Engineer: The target is a PAAR domain-containing protein: MSRPYITIGSPTTGGGKVITANRRFLINGKAIACVGDKATCPTHKTVATIIAGDNHMLVMGKAAAQHNSPLSCGCKCIADQSLTVGNN

The starting nanobody, numbered sequentially along its chain, is: QVQLQESGGGLVQAGGSLRLSCAGSGRTLRDYTMAWFRQAPGKEREFVSSIIVGNGITVYRDSVKGRFTIARDNAANAVYLQMNSLKPEDTAVYYCAAIDPYNYEFYWGQGTQVTVSS

Backbone model:
Amino acid sequence: MSRPYITIGSPTTGGGKVITANRRFLINGKAIACVGDKATCPTHKTVATIIAGDNHMLVMGKAAAQHNSPLSCGCKCIADQSLTVGNN
Amino acid sequence: QVQLQESGGGLVQAGGSLRLSCAGSGRTLRDYTMAWFRQAPGKEREFVSSIIVGNGITVYRDSVKGRFTIARDNAANAVYLQMNSLKPEDTAVYYCAAIDPYNYEFYWGQGTQVTVSS
């Protein structure tokens, strides 16, 4: 449960970026992204949805996305920060 | 390792309904995110719907929202995809997948054919 979380603007393996997030929970001033949030994907020419995350970290009832969280297009989210819950 | 068996595919006319089932064995599905993907001939496999089995949170591809419903049955160790108002563009092989909550590896079923005639 210590994998880094995903925030708005985080890159993807498809060369895209996370474009939606939950504004009520910030990490380093950026909103945390959750299952159901969207990312652009230039590789697949689509807007994809985050489909899995940390089932034990719920933000407004949605699971927080983590490094390697899969996107609906087949790409993965990339954490661009190392911050995790629990201050490591 | 979890093993998945899909069933419920078939031929249906446009506007009709089908219910797909994905039964798990070897492991309980309750720790997984379960997903349906589909692949039409000549196209990449595409996401349809998912459910976080432990808490029931669902995600749908936009083109199926309001027509398809994913549901869990923990007693049967299974998930279902209820497909209503089917269209010819829904024609595909439908695959069930289990997504590991720790390493995000995908474990795939073998697929079930859905054919929607106009």

Analyst: Every structure and binding effect here is computed rather than measured, reflecting how a structure prediction model judges the interface.

Engineer: Should the Ile57Val mutant bind the target worse than the starting design, our baseline?

Analyst: Yes, it is predicted to bind worse. Ile57, in CDR2, rests against target Lys62, whereas valine loses that contact and only grazes target Gly61. The shorter side chain probably lacks the reach.

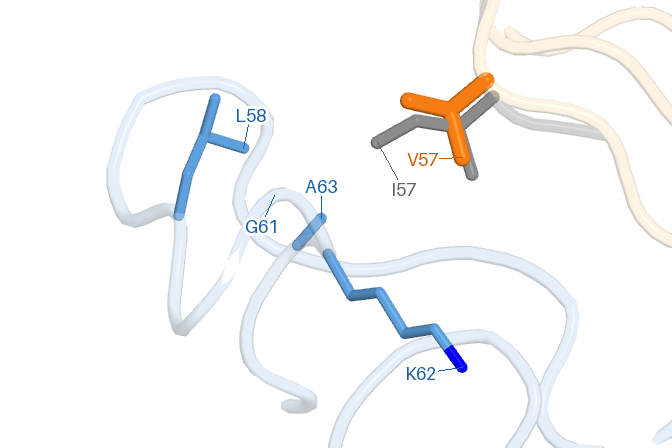
Ile57Val, with the old side chain in gray, the new one in orange, and target Leu58, Gly61, Lys62 and Ala63 in blue. Dashes in these pictures mark polar contacts in a single prediction; the text counts only contacts that most of the models share.

Engineer: What is the expected affinity change for Tyr104Phe, in CDR3?

Analyst: None to speak of is predicted, so the baseline keeps tyrosine. Both rings lie against target Arg3, Ala52, Gly53, Asn68, Ser69 and Pro70. Phenylalanine gives up hydrogen bonds to the target's Gly53 backbone and Gln66, though it still touches both residues. This suggests that those bonds add little to the ring's packing.

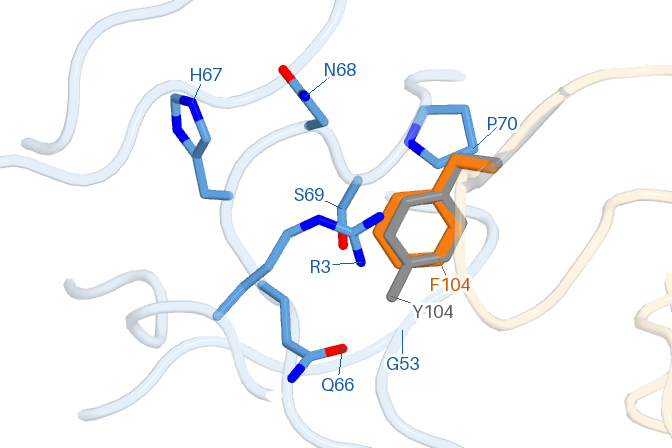
Tyr104Phe with target Arg3, Gly53 and Gln66 through Pro70.

Engineer: Does Pro101Ile, also in CDR3, leave binding intact?

Analyst: No, it impairs predicted binding. Pro101 has no consistent target contact in this baseline, and isoleucine merely brushes target Asn55, so contacts don't explain the loss. Proline restricts the backbone and may help shape the loop.

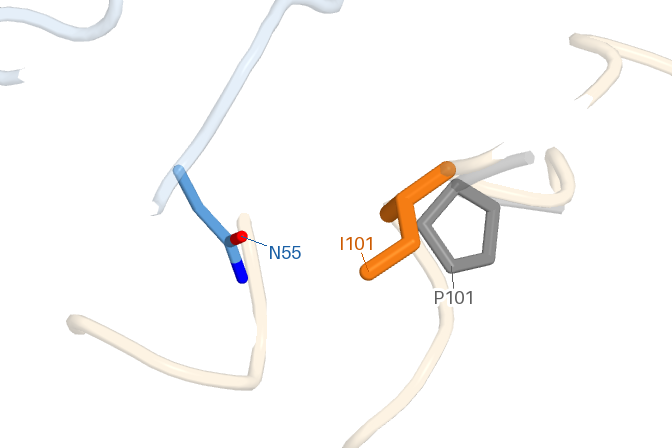
Pro101Ile with target Asn55.

Engineer: Would Phe106Ser bind more weakly than the baseline, or more strongly?

Analyst: Far more weakly, according to the prediction. Phe106, in CDR3, leans on target Pro70, and with serine the model cannot place the binder reliably. Aromatic rings stack well against proline, and a small polar side chain is probably a poor replacement.

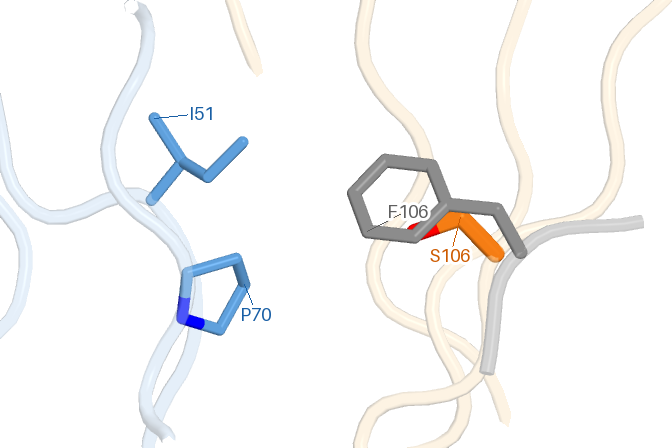
Phe106Ser with target Ile51 and Pro70.

Engineer: Tell me whether Ser50Gly leaves binding better or worse than the baseline.

Analyst: Worse, as modelled. Ser50, in CDR2, lightly touches target Ile51, while glycine makes no lasting contact. Binder Ile52 also loses its contact with target Val35, as does binder Val59 with target Thr49. Glycine's flexibility may loosen this stretch of the binder.

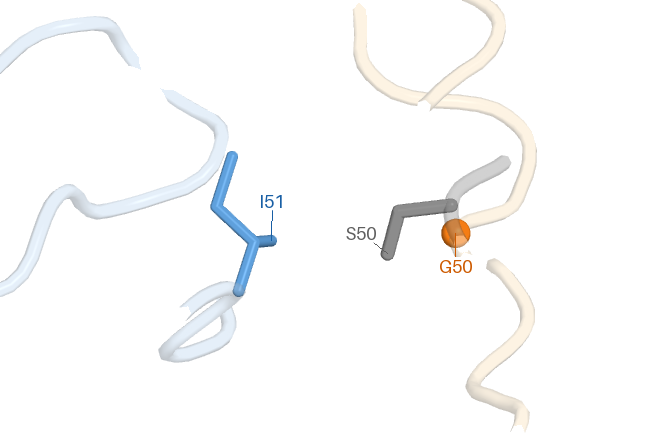
Ser50Gly with target Ile51.

Engineer: Tyr104Leu: keep or toss, binding-wise?

Analyst: Toss; predicted binding worsens sharply. Of tyrosine's partners on the target, leucine retains only Asn68 and Pro70, and the hydrogen bonds disappear. Since phenylalanine is tolerated, this patch seems to need a broad, flat ring, and hydrophobicity alone falls short.

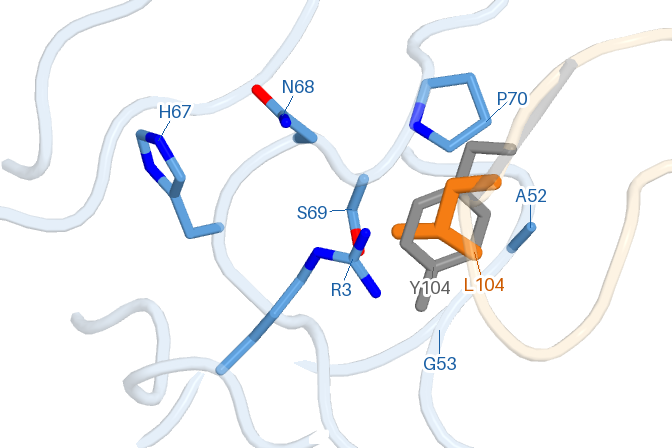
Tyr104Leu with target Arg3, Ala52, Gly53 and His67 through Pro70.

Engineer: Should the Pro101Asp mutant bind worse than the baseline?

Analyst: Yes, it is predicted to be far worse. Although the proline has no steady partner on the target, aspartate leaves the binding arrangement uncertain. A change in loop shape could be responsible, perhaps compounded by the added charge.

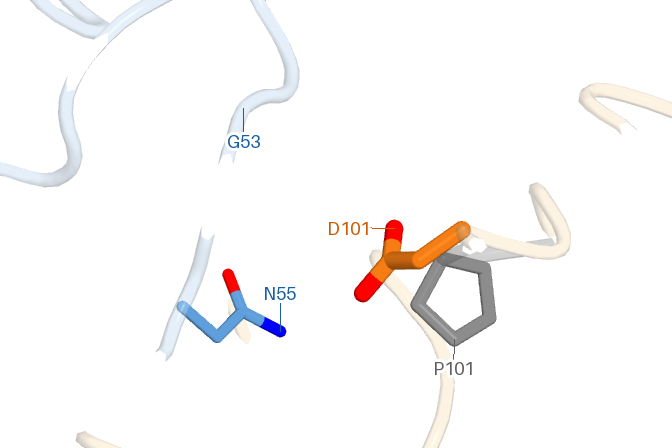
Pro101Asp laid onto the earlier design's pose, with target Gly53 and Asn55.

Engineer: What affinity change is expected for Pro101Leu?

Analyst: A large predicted decrease. Again no dependable complex emerges, so there are no new contacts to interpret. With both hydrophobic and charged replacements faring poorly, losing proline's backbone constraint is a plausible common cause.

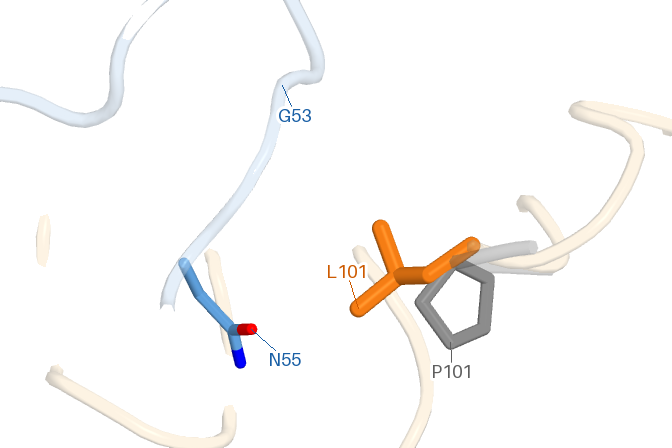
Pro101Leu with target Gly53 and Asn55.

Engineer: Does Ile57Phe leave binding intact?

Analyst: Yes, and it improves predicted binding, so this mutant becomes the baseline. Phenylalanine keeps the contact with target Lys62 and adds one with target Val35. The larger ring probably spans the hydrocarbon part of the lysine and the hydrophobic valine, which fits the loss seen when position 57 is shortened.

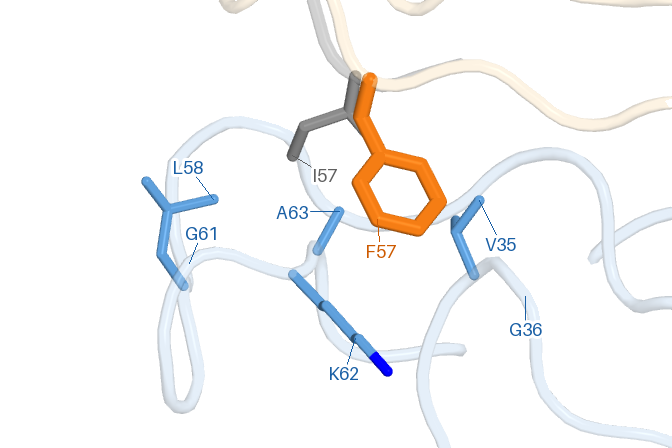
Ile57Phe with target Val35, Gly36, Leu58, Gly61, Lys62 and Ala63.

Engineer: Would Ser50Trp bind more weakly than this new baseline, or more strongly?

Analyst: Much more weakly, the model predicts. Serine sits just within reach of target Ile51, and with tryptophan no convincing docking is found. There may be too little room for so bulky a ring. Given the glycine result, though, small size alone is not enough.

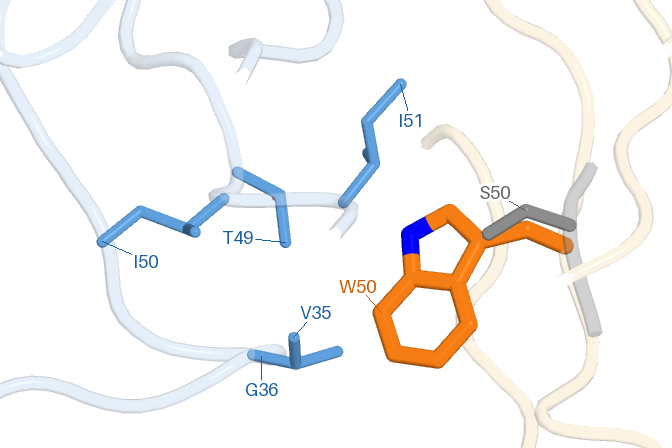
Ser50Trp with target Val35, Gly36, Thr49, Ile50 and Ile51.

Engineer: Tell me whether Asp31Ser, in CDR1, makes binding better or worse.

Analyst: Neither; computed binding looks about equal, and Asp31 stays. Either residue only skims target Asn55, so the negative charge appears to contribute little.

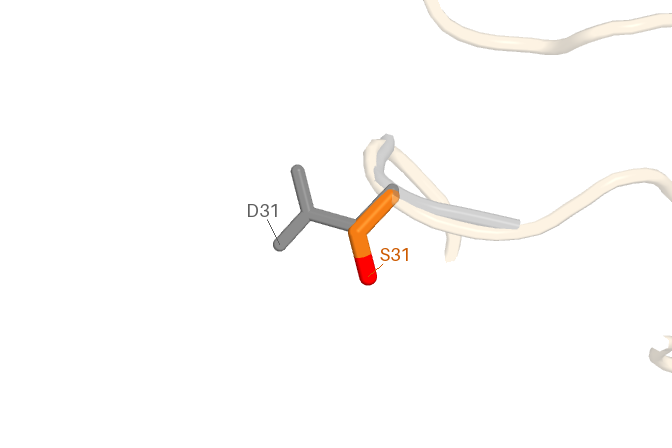
Asp31Ser, with no target residue close enough to be drawn.

Engineer: Asn103Glu: keep or toss?

Analyst: Either, as predicted binding is unaffected; the baseline retains Asn103. This CDR3 position makes only glancing contact with target Arg3 before and after. Glutamate could in principle pair with arginine, but no salt bridge appears in the model.

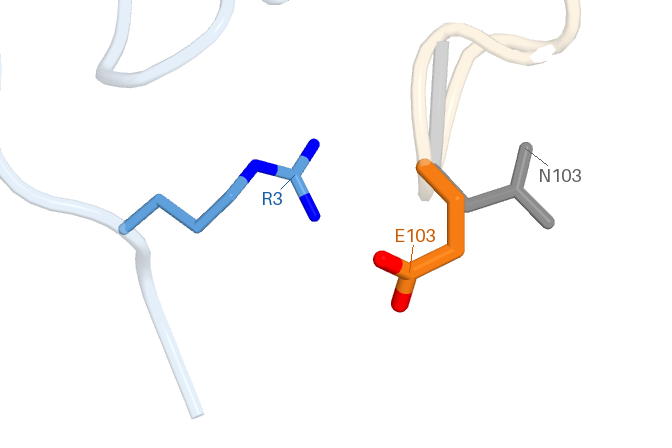
Asn103Glu with target Arg3.

Engineer: Should Phe106Leu bind worse than the baseline?

Analyst: Yes, weaker binding is expected. Leucine fails to maintain phenylalanine's contact with target Pro70. The penalty is milder than with serine, perhaps because leucine is still hydrophobic, but both substitutions point to a preference for the ring.

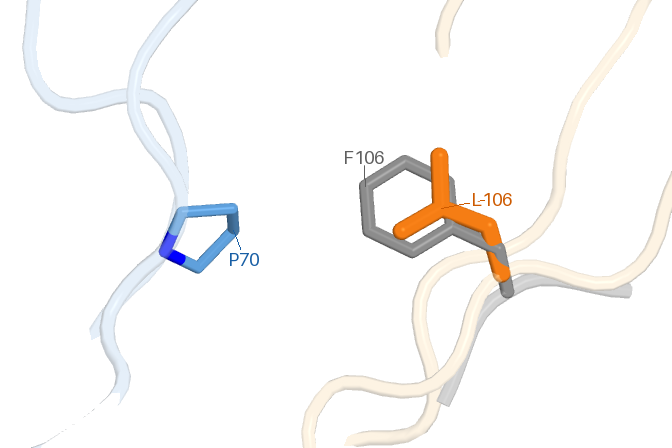
Phe106Leu with target Pro70.

Engineer: What is the expected affinity change for Ile52Asn, in CDR2?

Analyst: A predicted increase, so it joins Ile57Phe in the baseline. Isoleucine's packing against target Val35 gives way to a hydrogen bond from asparagine to target Asn55. Binder Asp31 also gains a backbone hydrogen bond to that same residue. An amide can both donate and accept hydrogen bonds, which probably suits this polar neighbor better.

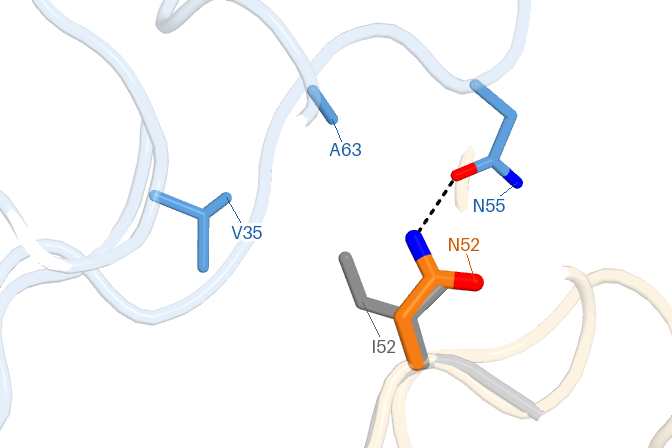
Ile52Asn with target Val35, Asn55 and Ala63.

Engineer: Does Pro101Val leave binding intact?

Analyst: No, modelled binding suffers. In the current baseline, Pro101 makes a backbone hydrogen bond to target Asn88, whereas valine settles against target Asn55. Elsewhere, binder Asp31 loses its bond to target Asn55, binder Ile99 its contact with target Pro70, and binder Tyr104 its bond to the target's Gly53 backbone. Such scattered losses support the idea that proline positions the loop.

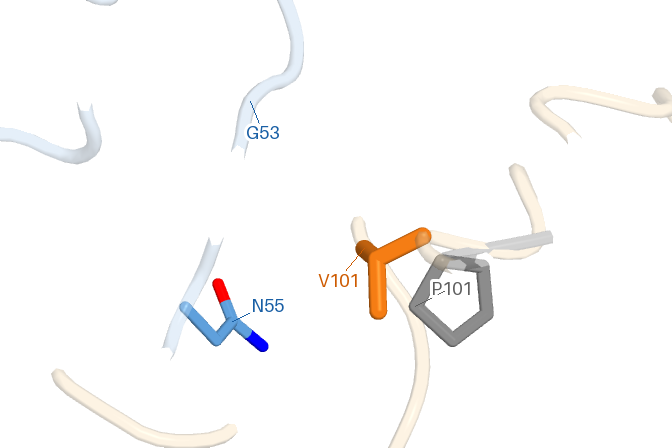
Pro101Val with target Gly53 and Asn55.

Engineer: Would Asp31His bind more weakly or more strongly?

Analyst: Probably neither; the predictions are roughly equal, so Asp31 remains. Histidine preserves the backbone hydrogen bond to target Asn55. As with serine, the identity of this side chain seems to matter little.

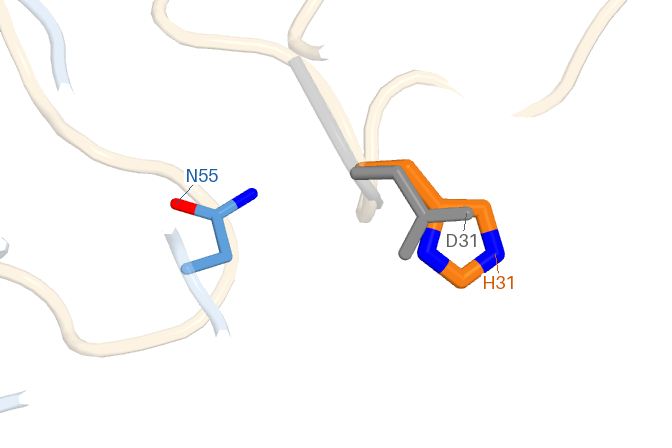
Asp31His with target Asn55.

Engineer: Which design comes out best overall?

Analyst: The one carrying Ile57Phe and Ile52Asn. It is predicted to bind far better than the starting design, with a confidently modelled interface. Its sequence is: QVQLQESGGGLVQAGGSLRLSCAGSGRTLRDYTMAWFRQAPGKEREFVSSINVGNGFTVYRDSVKGRFTIARDNAANAVYLQMNSLKPEDTAVYYCAAIDPYNYEFYWGQGTQVTVSS

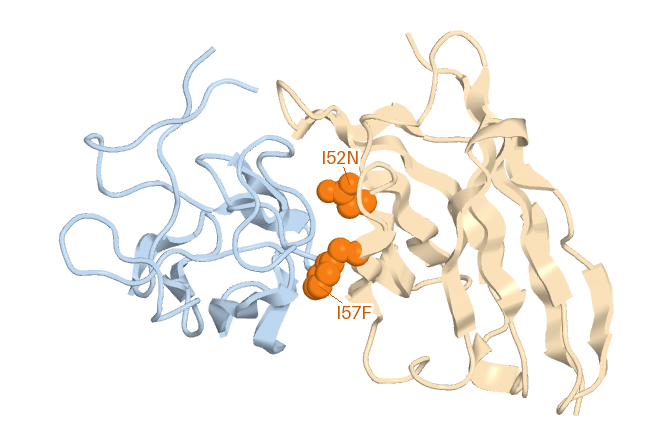
The whole final complex, with the target in pale blue, the binder in pale orange, and the Ile52Asn and Ile57Phe side chains as orange spheres.

Engineer: What does this target want from a binder?

Analyst: In CDR3, the predictions favor aromatic rings: tyrosine or phenylalanine at 104, covering the target patch around Gly53 and Asn68 through Pro70, and phenylalanine at 106, against target Pro70. They also favor proline at 101, probably for loop shape.

In CDR2, they favor phenylalanine at 57 to span target Val35 and Lys62, asparagine at 52 to hydrogen-bond with target Asn55, and serine at 50. Binder Thr33, Phe47, Val59 and Ile99 supply further packing, and Tyr102 and the binder's own Asn55 add hydrogen bonds, though no mutant tests these positions. Binder positions 31 and 103 tolerate the substitutions tried, without benefit.

The predictions argue against leucine at 104 or 106, serine at 106, valine at 57, glycine or tryptophan at 50, and replacing Pro101, even when it seems to make little contact with the target.